# Mutating a nanobody against a DUF5615 family protein

The target is a DUF5615 family PIN-like protein from Streptomyces.

Target sequence: MPKSFHKHKLLFDEGMPPRRWYPRLNEHFDVKHIAHDFNMAGADDADIYDFSCKQQRIIVTINRDDFMALVGTREDAGAISVPDGHNAARVDGKLTSLLMRKTPKFFEGRLISLGGAEAKE

Starting nanobody, numbered sequentially along the chain: DVQLVESGGGLVQAGGSLRLSCAASGFTLSVYADYWGRQAPGKGREWVSGIILSNGRTAYASSVKGRFTISRDNAKNTLYLQMNNLKPEDTALYYCVKFVEIRGGSGRYSIFEAYWGQGTQVTVSS

Structure prediction before any mutation:
């Protein structure tokens, strides 16, 4: 574990697989799932966002646009969207790599899309 | 210097109309989307309507569908919200937001960041 990295706190939305599918993330960071760890299955995006603000957790989602209009409207920890269609091991690696290099401040008020070049025709 | 300046608010009777404007200056970043938000007294901020710049697609909160119309004049770099059939529950501070996209990690990810206007007050009397 790098001495200078921060122990990020993550909140997986309902669309994400169980956190046990992400061993690298769980080894380094505080990972929770909205349905499995907080018993909030069926919560809408606004309720998940409000809860993430109270918990100061970065939202992790496969649905970028669901949180686009919410991020930055309050003092939040930010959000990360991961590509739909990538397997959990690939997401685990990409997300761990990003979080190892960035501070919590980097994410605040922002939505980070790991899909990169979206909206290609 | 980035500036977003809203205008067009005011006091109006229920059933009336207002047109809000948001003029932007100083933006050197690529804007992904524009939207209008509002905040009623004692309540949290609420998304109202948005427009994606690349394809012009619009979306509306269910509470305003059919009454509000978002539009943009690209030549003037100005965002509009036409509000018709206003109701007392529409009373709020209305603010525009520009959501910019910044590429990071040599293109491996995108950063979406919101820039906020100061807001214009809309008050709908019954």
């Amino acid at each position: 574990m790098p001495k200078s990295f921060h122990k990020h706190k993550l909140l997986f939305d309902e669309g994400m697989p169980p956190r046990r599918w992400y061993p690298r993330l769980n080894e380094h960071f505080d990972v929770k799932h909205i349905a499995h760890d907080f018993n909030m299955a069926g919560a809408d995006d606004a309720d998940i966002y409000d809860f993430s603000c109270k918990q100061q957790r970065i939202i992790v989602t496969i649905n970028r646009d669901d949180f686009m209009a919410l991020v930055g409207t309050r003092e939040d920890a930010g959000a990360i969207s991961v590509p739909d269609g990538h397997n959990a091991a690939r997401v685990d690696g990409k997300l761990t790599s990003l979080l190892m290099r960035k501070t919590p401040k980097f994410f605040e008020g922002r939505l980070i899309s790991l899909g990169g070049a979206e909206a290609k025709e | 210097d980035v500036q977003l300046v809203e205008s067009g608010g005011g006091l109006v009777q229920a059933g009336g109309s207002l047109r809000l404007s948001c003029a932007a200056s100083g933006f050197t970043l690529s804007v992904y989307a524009d939207y209008w938000g509002r905040q009623a007294p004692g309540k949290g901020r609420e998304w109202v309507s948005g427009i994606i710049l690349s394809n012009g697609r619009t979306a509306y909160a269910s509470s305003v569908k059919g009454r509000f119309t978002i539009s943009r004049d690209n030549a003037k770099n100005t965002l509009y919200l036409q509000m018709n059939n206003l109701k007392p529950e529409d009373t709020a501070l209305y603010y525009c937001v520009k959501f910019v996209e910044i590429r990071g990690g040599s293109g491996r990810y995108s950063i979406f960041e919101a820039y906020w206007g100061q807001g214009t007050q809309v008050t709908v009397s019954s």

All structures and binding outcomes here are computed predictions, not measurements.

## 1. p.Arg103Gly and p.Ile111Pro

In the binder's CDR3, Arg103 hydrogen-bonds to the backbone of target Gly116, and Ile111 rests against target Phe106, Arg110 and Ile112. Is the p.Arg103Gly, p.Ile111Pro mutant predicted to be a stronger binder than the starting design?

No, it is predicted to be far weaker, and the starting design remains the running best. No reliable bound structure emerges. Binder residues 110 and 112 pair with a target strand through their backbones, and a proline between them may distort that pairing, though the loss of Arg103 could also matter.

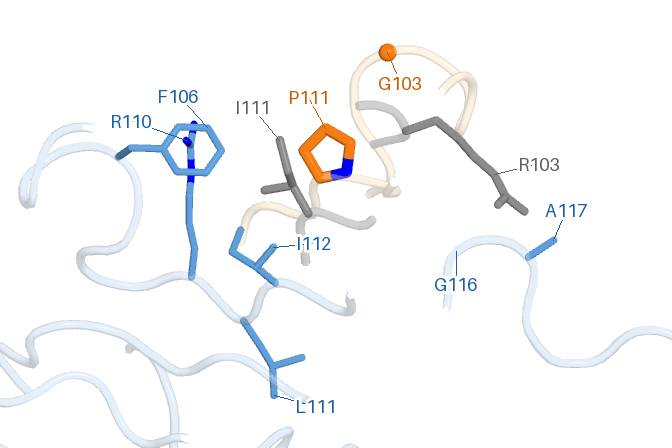
Positions of p.Ile111Pro and p.Arg103Gly, with the mutant laid onto the earlier pose near target Phe106, Arg110, Ile112 and Gly116 (old side chains gray, new ones orange, target blue). Each close-up shows one of several predicted models, with close polar atoms joined by dashes; the text counts only contacts that most of the models share.

## 2. p.Arg108Tyr and p.Ala114Pro

Two CDR3 residues make only glancing contacts: Arg108 with target Ser113, Leu114 and Gly116, and Ala114 with target Val71. Do p.Arg108Tyr and p.Ala114Pro weaken or strengthen the predicted association?

They strengthen it in the model, and this mutant becomes the running best. Tyr108 forms a backbone hydrogen bond with target Gly115, Pro114 grazes target Gly109, and binder Glu113 loses its packing against target Arg110. Longer backbone pairing or a stiffer loop could explain the gain, but neither mutation is tested alone.

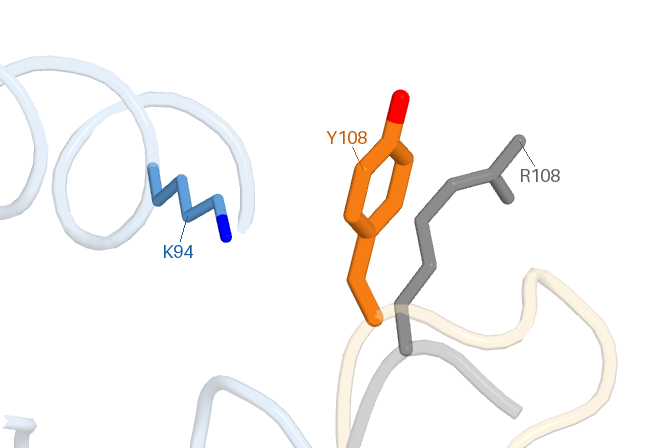
The p.Arg108Tyr mutation beside target Lys94.

## 3. p.Tyr32Arg

Tyr32, in CDR1, hydrogen-bonds to Arg64 and Asp65 on a target helix and leans on Met68 there. Does p.Tyr32Arg render the binder less effective in the prediction?

Yes, it is predicted to be less effective and is dropped. Arg32 keeps the Met68 contact but makes neither hydrogen bond. Losing those bonds and bringing a positive charge near target Arg64 probably count against it in this background.

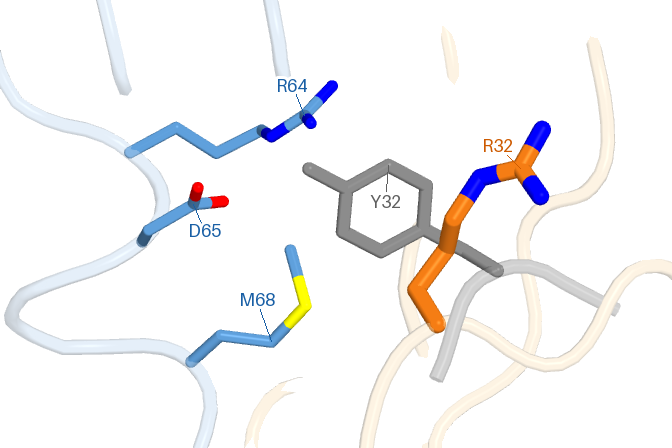
The p.Tyr32Arg mutation with target Arg64, Asp65 and Met68.

## 4. p.Tyr109Leu and p.Pro114Arg

In CDR3, Tyr109 covers a hydrophobic patch of target Leu98, Phe106, Ile112 and Leu114 and hydrogen-bonds to target Lys102, while Pro114 just brushes target Gly109. Could you say whether p.Tyr109Leu with p.Pro114Arg is a favourable change for predicted binding?

It is computed to be very unfavourable, and the running best stands. The model cannot place the mutant on the target with confidence. Leucine may fit the patch poorly, or the loop may miss proline's rigidity; the two effects cannot be separated.

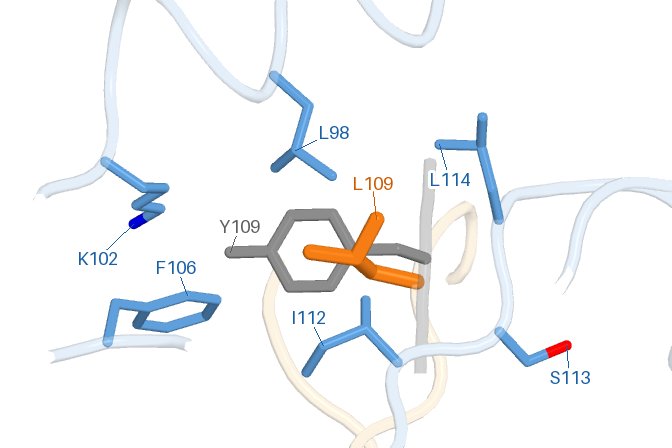
The p.Tyr109Leu mutation near target Leu98, Lys102, Phe106, Ile112 and Leu114.

## 5. p.Phe99Asn and p.Phe112Leu

Both CDR3 phenylalanines touch target Met68. Phe112 also contacts target Arg64, Leu111 and Ser113, and pairs its backbone with Leu111. Weaker or stronger in the model: the binder with p.Phe99Asn and p.Phe112Leu?

Weaker, by prediction, so neither is kept. Both new residues still reach Met68, but Leu112 loses Ser113 and binder Tyr32 loses its bond to Arg64. Binder Tyr108 gains contacts with target Lys94, Glu118 and Ala119, apparently too little to offset having smaller side chains around the methionine.

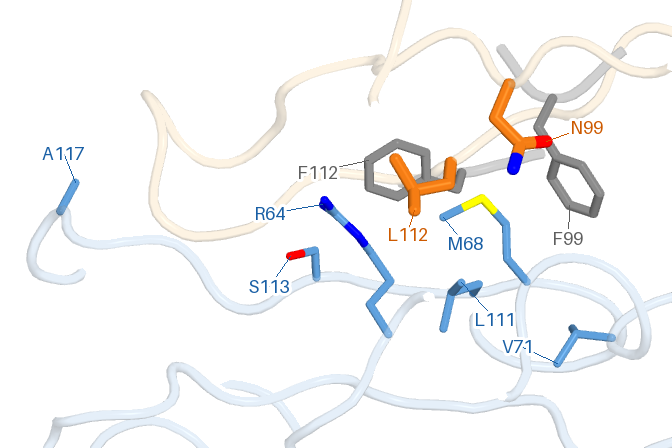
The p.Phe112Leu and p.Phe99Asn mutations with target Arg64, Met68, Leu111 and Ser113.

## 6. p.Ile111Leu

Binder Ile111 lies against target Phe106, Arg110 and Ile112. In which direction does p.Ile111Leu push predicted binding?

Downward, in the model, and isoleucine stays. Leu111 touches the same three residues, and binder Tyr35 and Tyr108 even gain contacts with target Met68 and Leu98, respectively. The contacts therefore do not explain the loss. One possibility is that β-branched isoleucine better supports the extended backbone used in strand pairing.

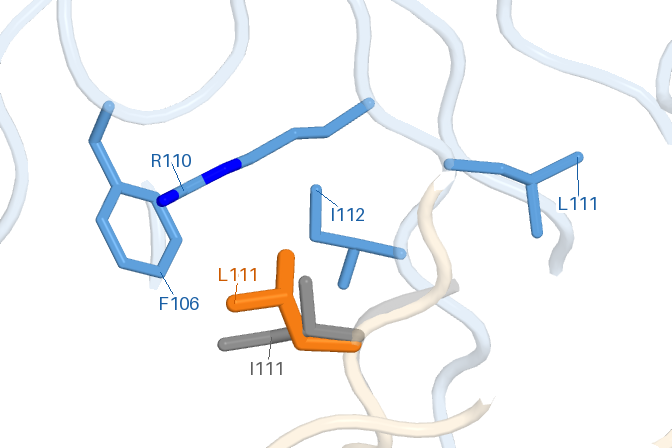
The p.Ile111Leu mutation with target Phe106, Arg110 and Ile112.

## 7. p.Phe99Ile

Phe99, at the base of CDR3, sits against target Met68. Is the p.Phe99Ile mutant predicted to be a stronger binder than the running best?

Yes, it is predicted to be stronger and becomes the running best. Ile99 keeps the Met68 contact, and binder Glu113 again nestles against target Arg110. A compact hydrophobic side chain may suit the methionine while letting the loop settle better than a ring does.

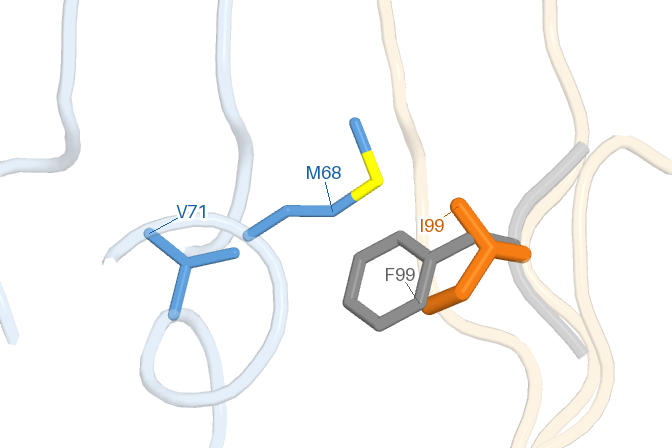
The p.Phe99Ile mutation beside target Met68 and Val71.

## 8. p.Ile52His and p.Tyr109Thr

Ile52, in CDR2, grazes target Asp65, and binder Tyr109 spans the hydrophobic patch and bonds to target Lys102. Do p.Ile52His and p.Tyr109Thr weaken or strengthen the predicted association?

They weaken it greatly in the model and are discarded. The binder shifts, and His52 has no lasting target contact. Thr109 leaves the patch for target Ser113, Gly115 and Gly116, while binder Tyr108 moves onto target Phe106. Threonine is probably too short to cover the patch, although His52 may share responsibility.

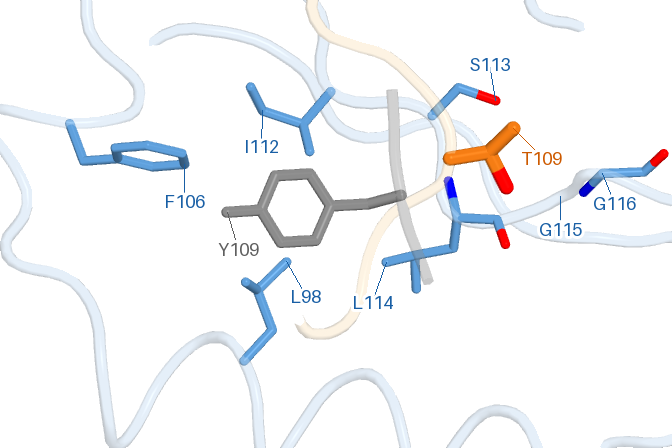
The p.Tyr109Thr mutation with target Leu98, Phe106 and residues Ile112 to Gly116.

## 9. p.Gly56Pro

Gly56, in CDR2, makes no consistent contact with the target. Does p.Gly56Pro render the binder less effective in the prediction?

Yes, it is computed to be less effective, so glycine stays. Pro56 also stays clear of the target, and a new contact between binder Tyr35 and target Met68 does not explain the decline. Glycine allows backbone angles that proline cannot adopt, so the CDR2 turn may be strained.

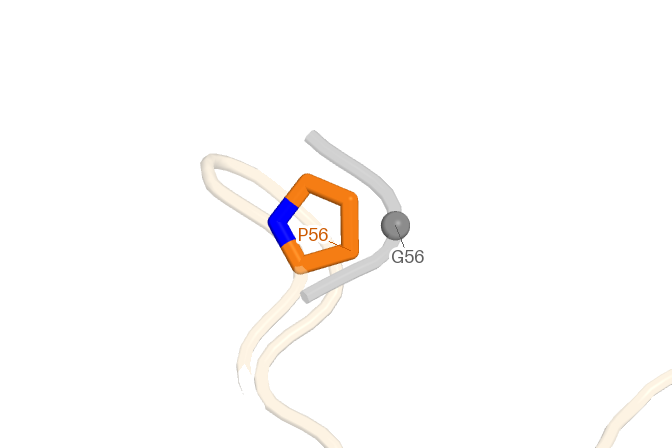
The p.Gly56Pro mutation, with no target residue close enough to be drawn.

## 10. p.Tyr109Lys

Binder Tyr109 contacts target Leu98, Phe106, Ile112 and Leu114, with a hydrogen bond to Lys102. Could you say whether p.Tyr109Lys is a favourable change for predicted binding?

It is predicted to be about neutral, and the running best keeps tyrosine. Lys109 leaves the patch, pairs its backbone with target Ser113 and touches target Gly115. Binder Tyr108 takes over target Phe106 and Ile112, and the backbone of binder Ser106 bonds to target Arg101. The neighbouring ring seems to compensate by covering part of the vacated surface.

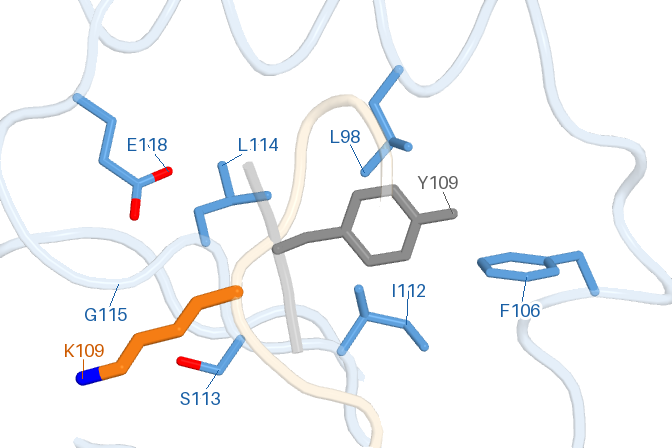
The p.Tyr109Lys mutation with target Phe106, Ile112, Ser113 and Gly115.

## 11. p.Phe112Leu

Binder Phe112 bridges a target helix, at Arg64 and Met68, and the target strand, at Leu111 and Ser113. Weaker or stronger in the model: the binder with p.Phe112Leu alone?

Much weaker, by prediction, and it is rejected. Leu112 keeps Arg64 and the backbone pairing with Leu111 but loses Met68 and Ser113. Despite small gains elsewhere, binder Arg45, Glu113 and Trp116 lose packing against target Thr73, Arg110 and Gly72, respectively. The ring apparently fills the space between helix and strand better than leucine can.

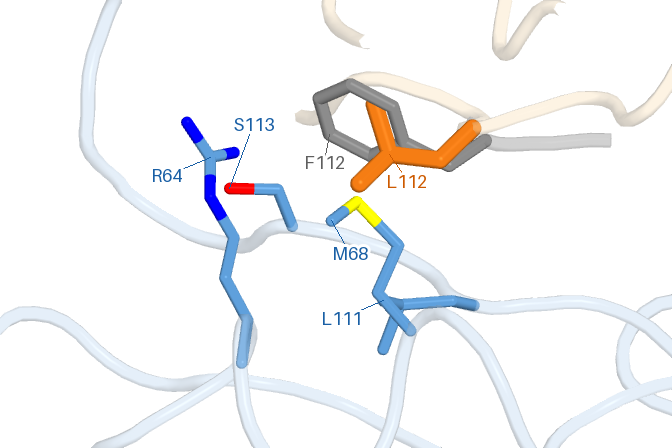
The p.Phe112Leu mutation with target Arg64, Met68, Leu111 and Ser113.

## 12. p.Tyr109Ser

The ring of binder Tyr109 lies over target Leu98, Phe106, Ile112 and Leu114. In which direction does p.Tyr109Ser push predicted binding?

Downward, in the model, leaving the running best unchanged. The binder shifts, and Ser109 hydrogen-bonds to the backbones of target Ser113 and Gly115. Binder Tyr108 moves onto target Leu98 and Phe106. This resembles the lysine rearrangement but seems to compensate less fully, for reasons the contacts leave unclear.

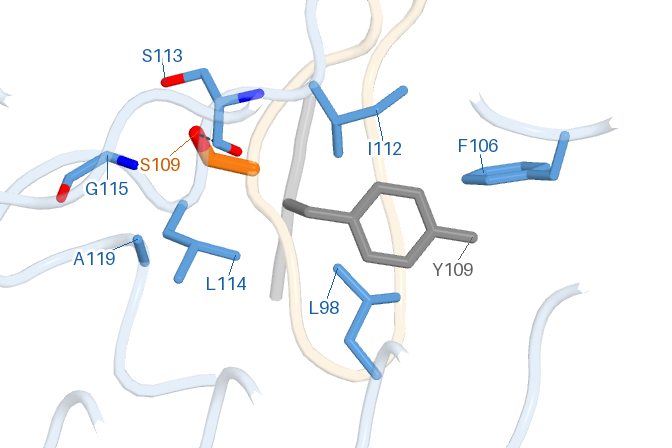
The p.Tyr109Ser mutation with target Leu98, Phe106, Ser113 and Gly115.

## 13. p.Ser110Gly and p.Phe112Leu

Binder Ser110 pairs its backbone with target Ser113. Binder Phe112 pairs with target Leu111 and also touches Arg64, Met68 and Ser113. Is the p.Ser110Gly, p.Phe112Leu mutant predicted to be a stronger binder than the running best?

No, it is predicted to be far weaker and is set aside. Both backbone pairings survive, but Leu112 touches only Leu111, and binder Tyr109 loses target Leu114. Backbone bonds seem insufficient without side-chain packing. Since p.Phe112Leu alone causes a large predicted loss, glycine's share is uncertain.

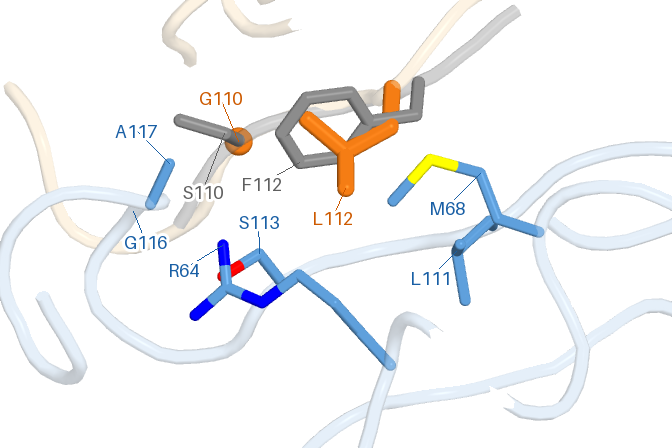
The p.Phe112Leu and p.Ser110Gly mutations with target Arg64, Met68, Leu111 and Ser113.

## 14. p.Tyr109Met

Binder Tyr109 reaches across the hydrophobic patch to target Leu98 and Lys102. Does p.Tyr109Met weaken or strengthen the predicted association?

It weakens it sharply in the model, and tyrosine stays. Met109 retains target Phe106, Ile112 and Leu114 but loses Leu98 and the Lys102 bond. Unlike in the lysine and serine mutants, binder Tyr108 gains nothing. Methionine may occupy the patch incompletely while keeping the neighbouring ring from stepping in.

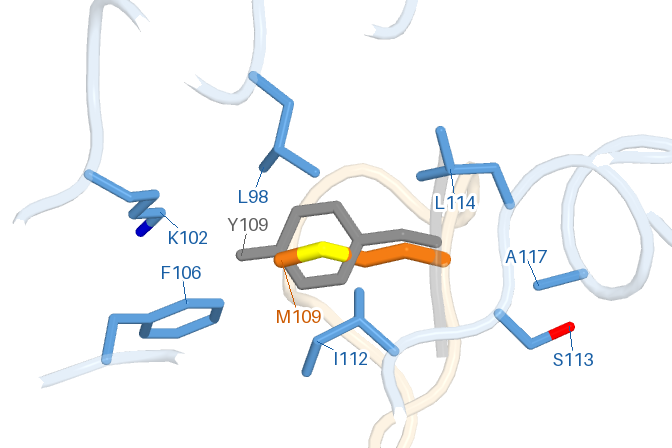
The p.Tyr109Met mutation with target Leu98, Lys102, Phe106, Ile112 and Leu114.

## 15. p.Tyr35Ile and p.Ser106Arg

Tyr35, in CDR1, rests on Ala69 of a target helix, while Ser106, in CDR3, has no persistent target contact. Do p.Tyr35Ile and p.Ser106Arg render the binder less effective in the prediction?

Yes, it is predicted to be less effective, and neither is kept. Ile35 still touches Ala69, Arg106 finds no stable partner, and binder Glu113 loses its packing against target Arg110. These small differences do not reveal which mutation is responsible.

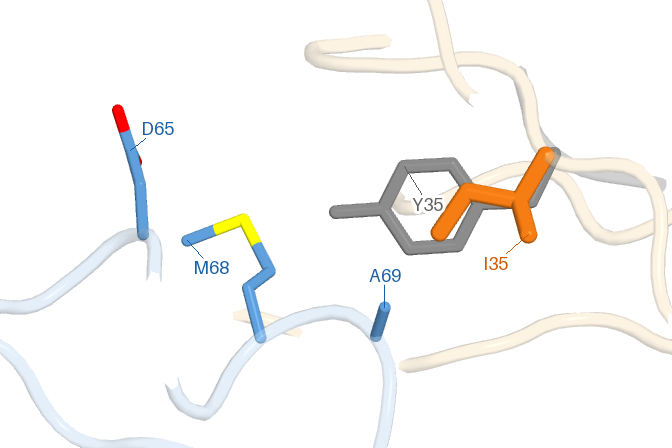
The p.Tyr35Ile mutation with target Asp65, Met68 and Ala69.

## 16. p.Tyr35Gly

Binder Tyr35 sets a large ring against the small target Ala69. Could you say whether p.Tyr35Gly is a favourable change for predicted binding?

Yes, it is computed to be favourable, and this mutant becomes the running best. Gly35 makes no regular target contact, but the binder's framework Arg45 gains a hydrogen bond to the backbone of target Gly72. Removing the side chain may let the framework approach that target loop, which a still bulky isoleucine might not allow.

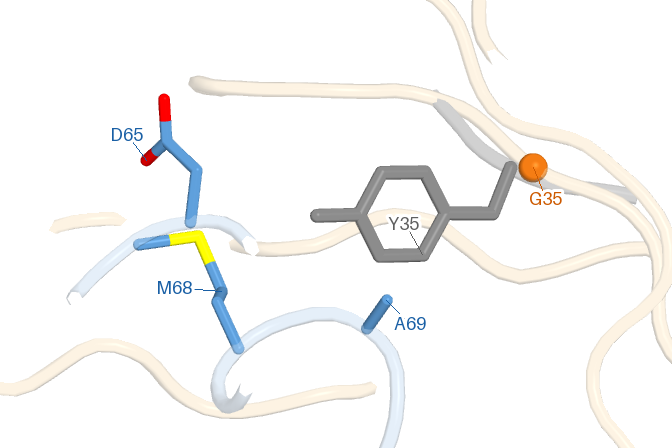
The p.Tyr35Gly mutation with target Asp65, Met68 and Ala69.

## 17. p.Tyr32Arg and p.Tyr108Trp

Binder Tyr32 bonds to target Arg64 and Asp65 and touches Met68. Binder Tyr108 now contacts target Lys94, Leu114 and Ala119 and bonds to the backbones of Lys94 and Gly115. Weaker or stronger in the model: the binder with p.Tyr32Arg and p.Tyr108Trp?

Stronger, by prediction, and both enter the running best. Arg32 only skims Met68. Trp108 keeps Lys94, Leu114 and the Gly115 pairing, and adds target Leu98 while giving up Ala119 and the Lys94 bond. Binder Ala33 gains Met68, and framework Trp47 trades target Ala69 for Ala46 and Leu70.

The larger indole plausibly helps, since p.Tyr32Arg alone lowered predicted binding. That was in a different background, however, and tryptophan is never tested alone.

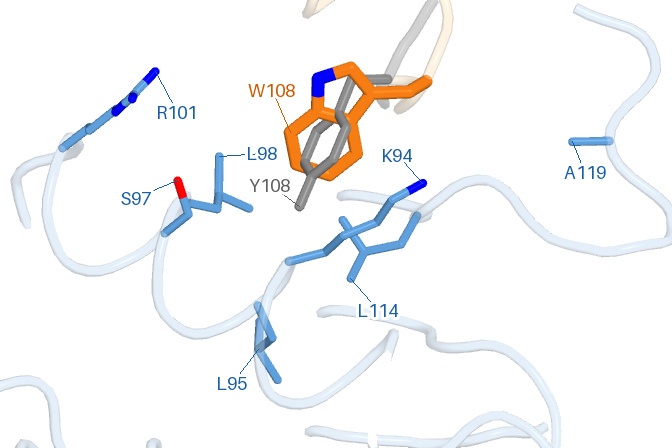
The p.Tyr108Trp mutation with target Lys94, Leu98, Leu114 and Ala119.

## 18. p.Arg32Val and p.Ile52Arg

Binder Arg32 lightly touches target Met68, and binder Ile52 now sits against target Asp65. In which direction do p.Arg32Val and p.Ile52Arg push predicted binding?

Steeply downward, in the model, and both are dropped. Val32 still grazes Met68. Arg52 forms a salt bridge with Asp65 but lies close to the positively charged target Arg64. Binder Ala33 loses Met68, and binder Arg45 loses its bonds to target Gly72 and Thr73. Repulsion and disturbed contacts may outweigh the salt bridge, though valine could contribute.

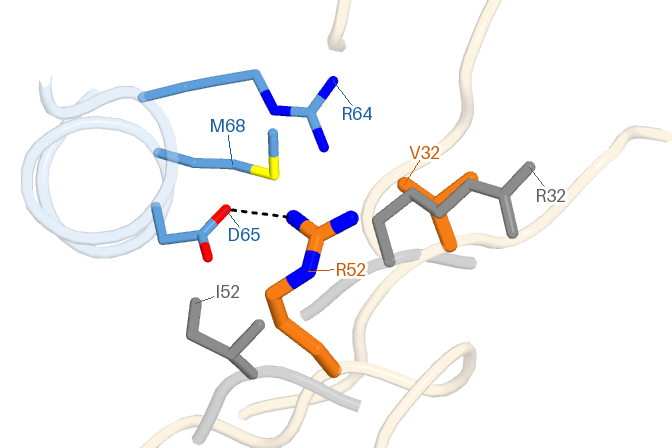
The p.Ile52Arg and p.Arg32Val mutations with target Arg64, Asp65 and Met68.

## What this target wants from a binder

The overall best is mutant 17, carrying p.Tyr32Arg, p.Tyr35Gly, p.Phe99Ile, p.Arg108Trp and p.Ala114Pro. It is predicted to bind far better than the starting design, with a confidently modelled interface.

Final sequence: DVQLVESGGGLVQAGGSLRLSCAASGFTLSVRADGWGRQAPGKGREWVSGIILSNGRTAYASSVKGRFTISRDNAKNTLYLQMNNLKPEDTALYYCVKIVEIRGGSGWYSIFEPYWGQGTQVTVSS

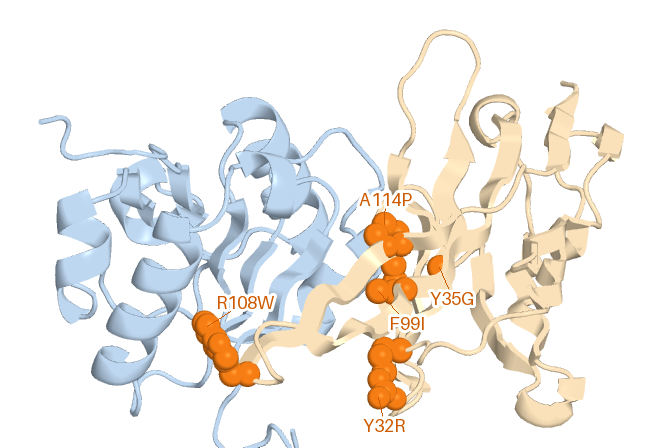
The whole final complex, with the target pale blue, the binder pale orange and side chains that differ from the start as orange spheres.

The predictions favor a CDR3 that runs along the target's Arg110 to Leu114 strand and on to Gly115, pairing through the backbones of binder residues 108, 110 and 112. They favor aromatic side chains at binder 108 and 109 over the patch around target Leu98, Phe106 and Leu114, β-branched isoleucine at 111, and phenylalanine at 112 between helix and strand. Binder Glu113 adds a salt bridge to target Arg110.

Facing target Met68 and Ala69, the predictions favor less bulk: isoleucine at binder 99 and glycine at 35. In the final model, binder Ile52 and Arg57 meet target Asp65 and Asp66, while framework Arg45, Trp47 and Trp116 hold the stretch from target Leu70 to Arg74.

The predictions disfavor leucine at binder 111 or 112, proline at 56, and most tested replacements of Tyr109, where lysine only draws level. With less certainty, because they come in paired mutations, they also disfavor proline within the pairing strand and a positive charge at binder 52, next to target Arg64.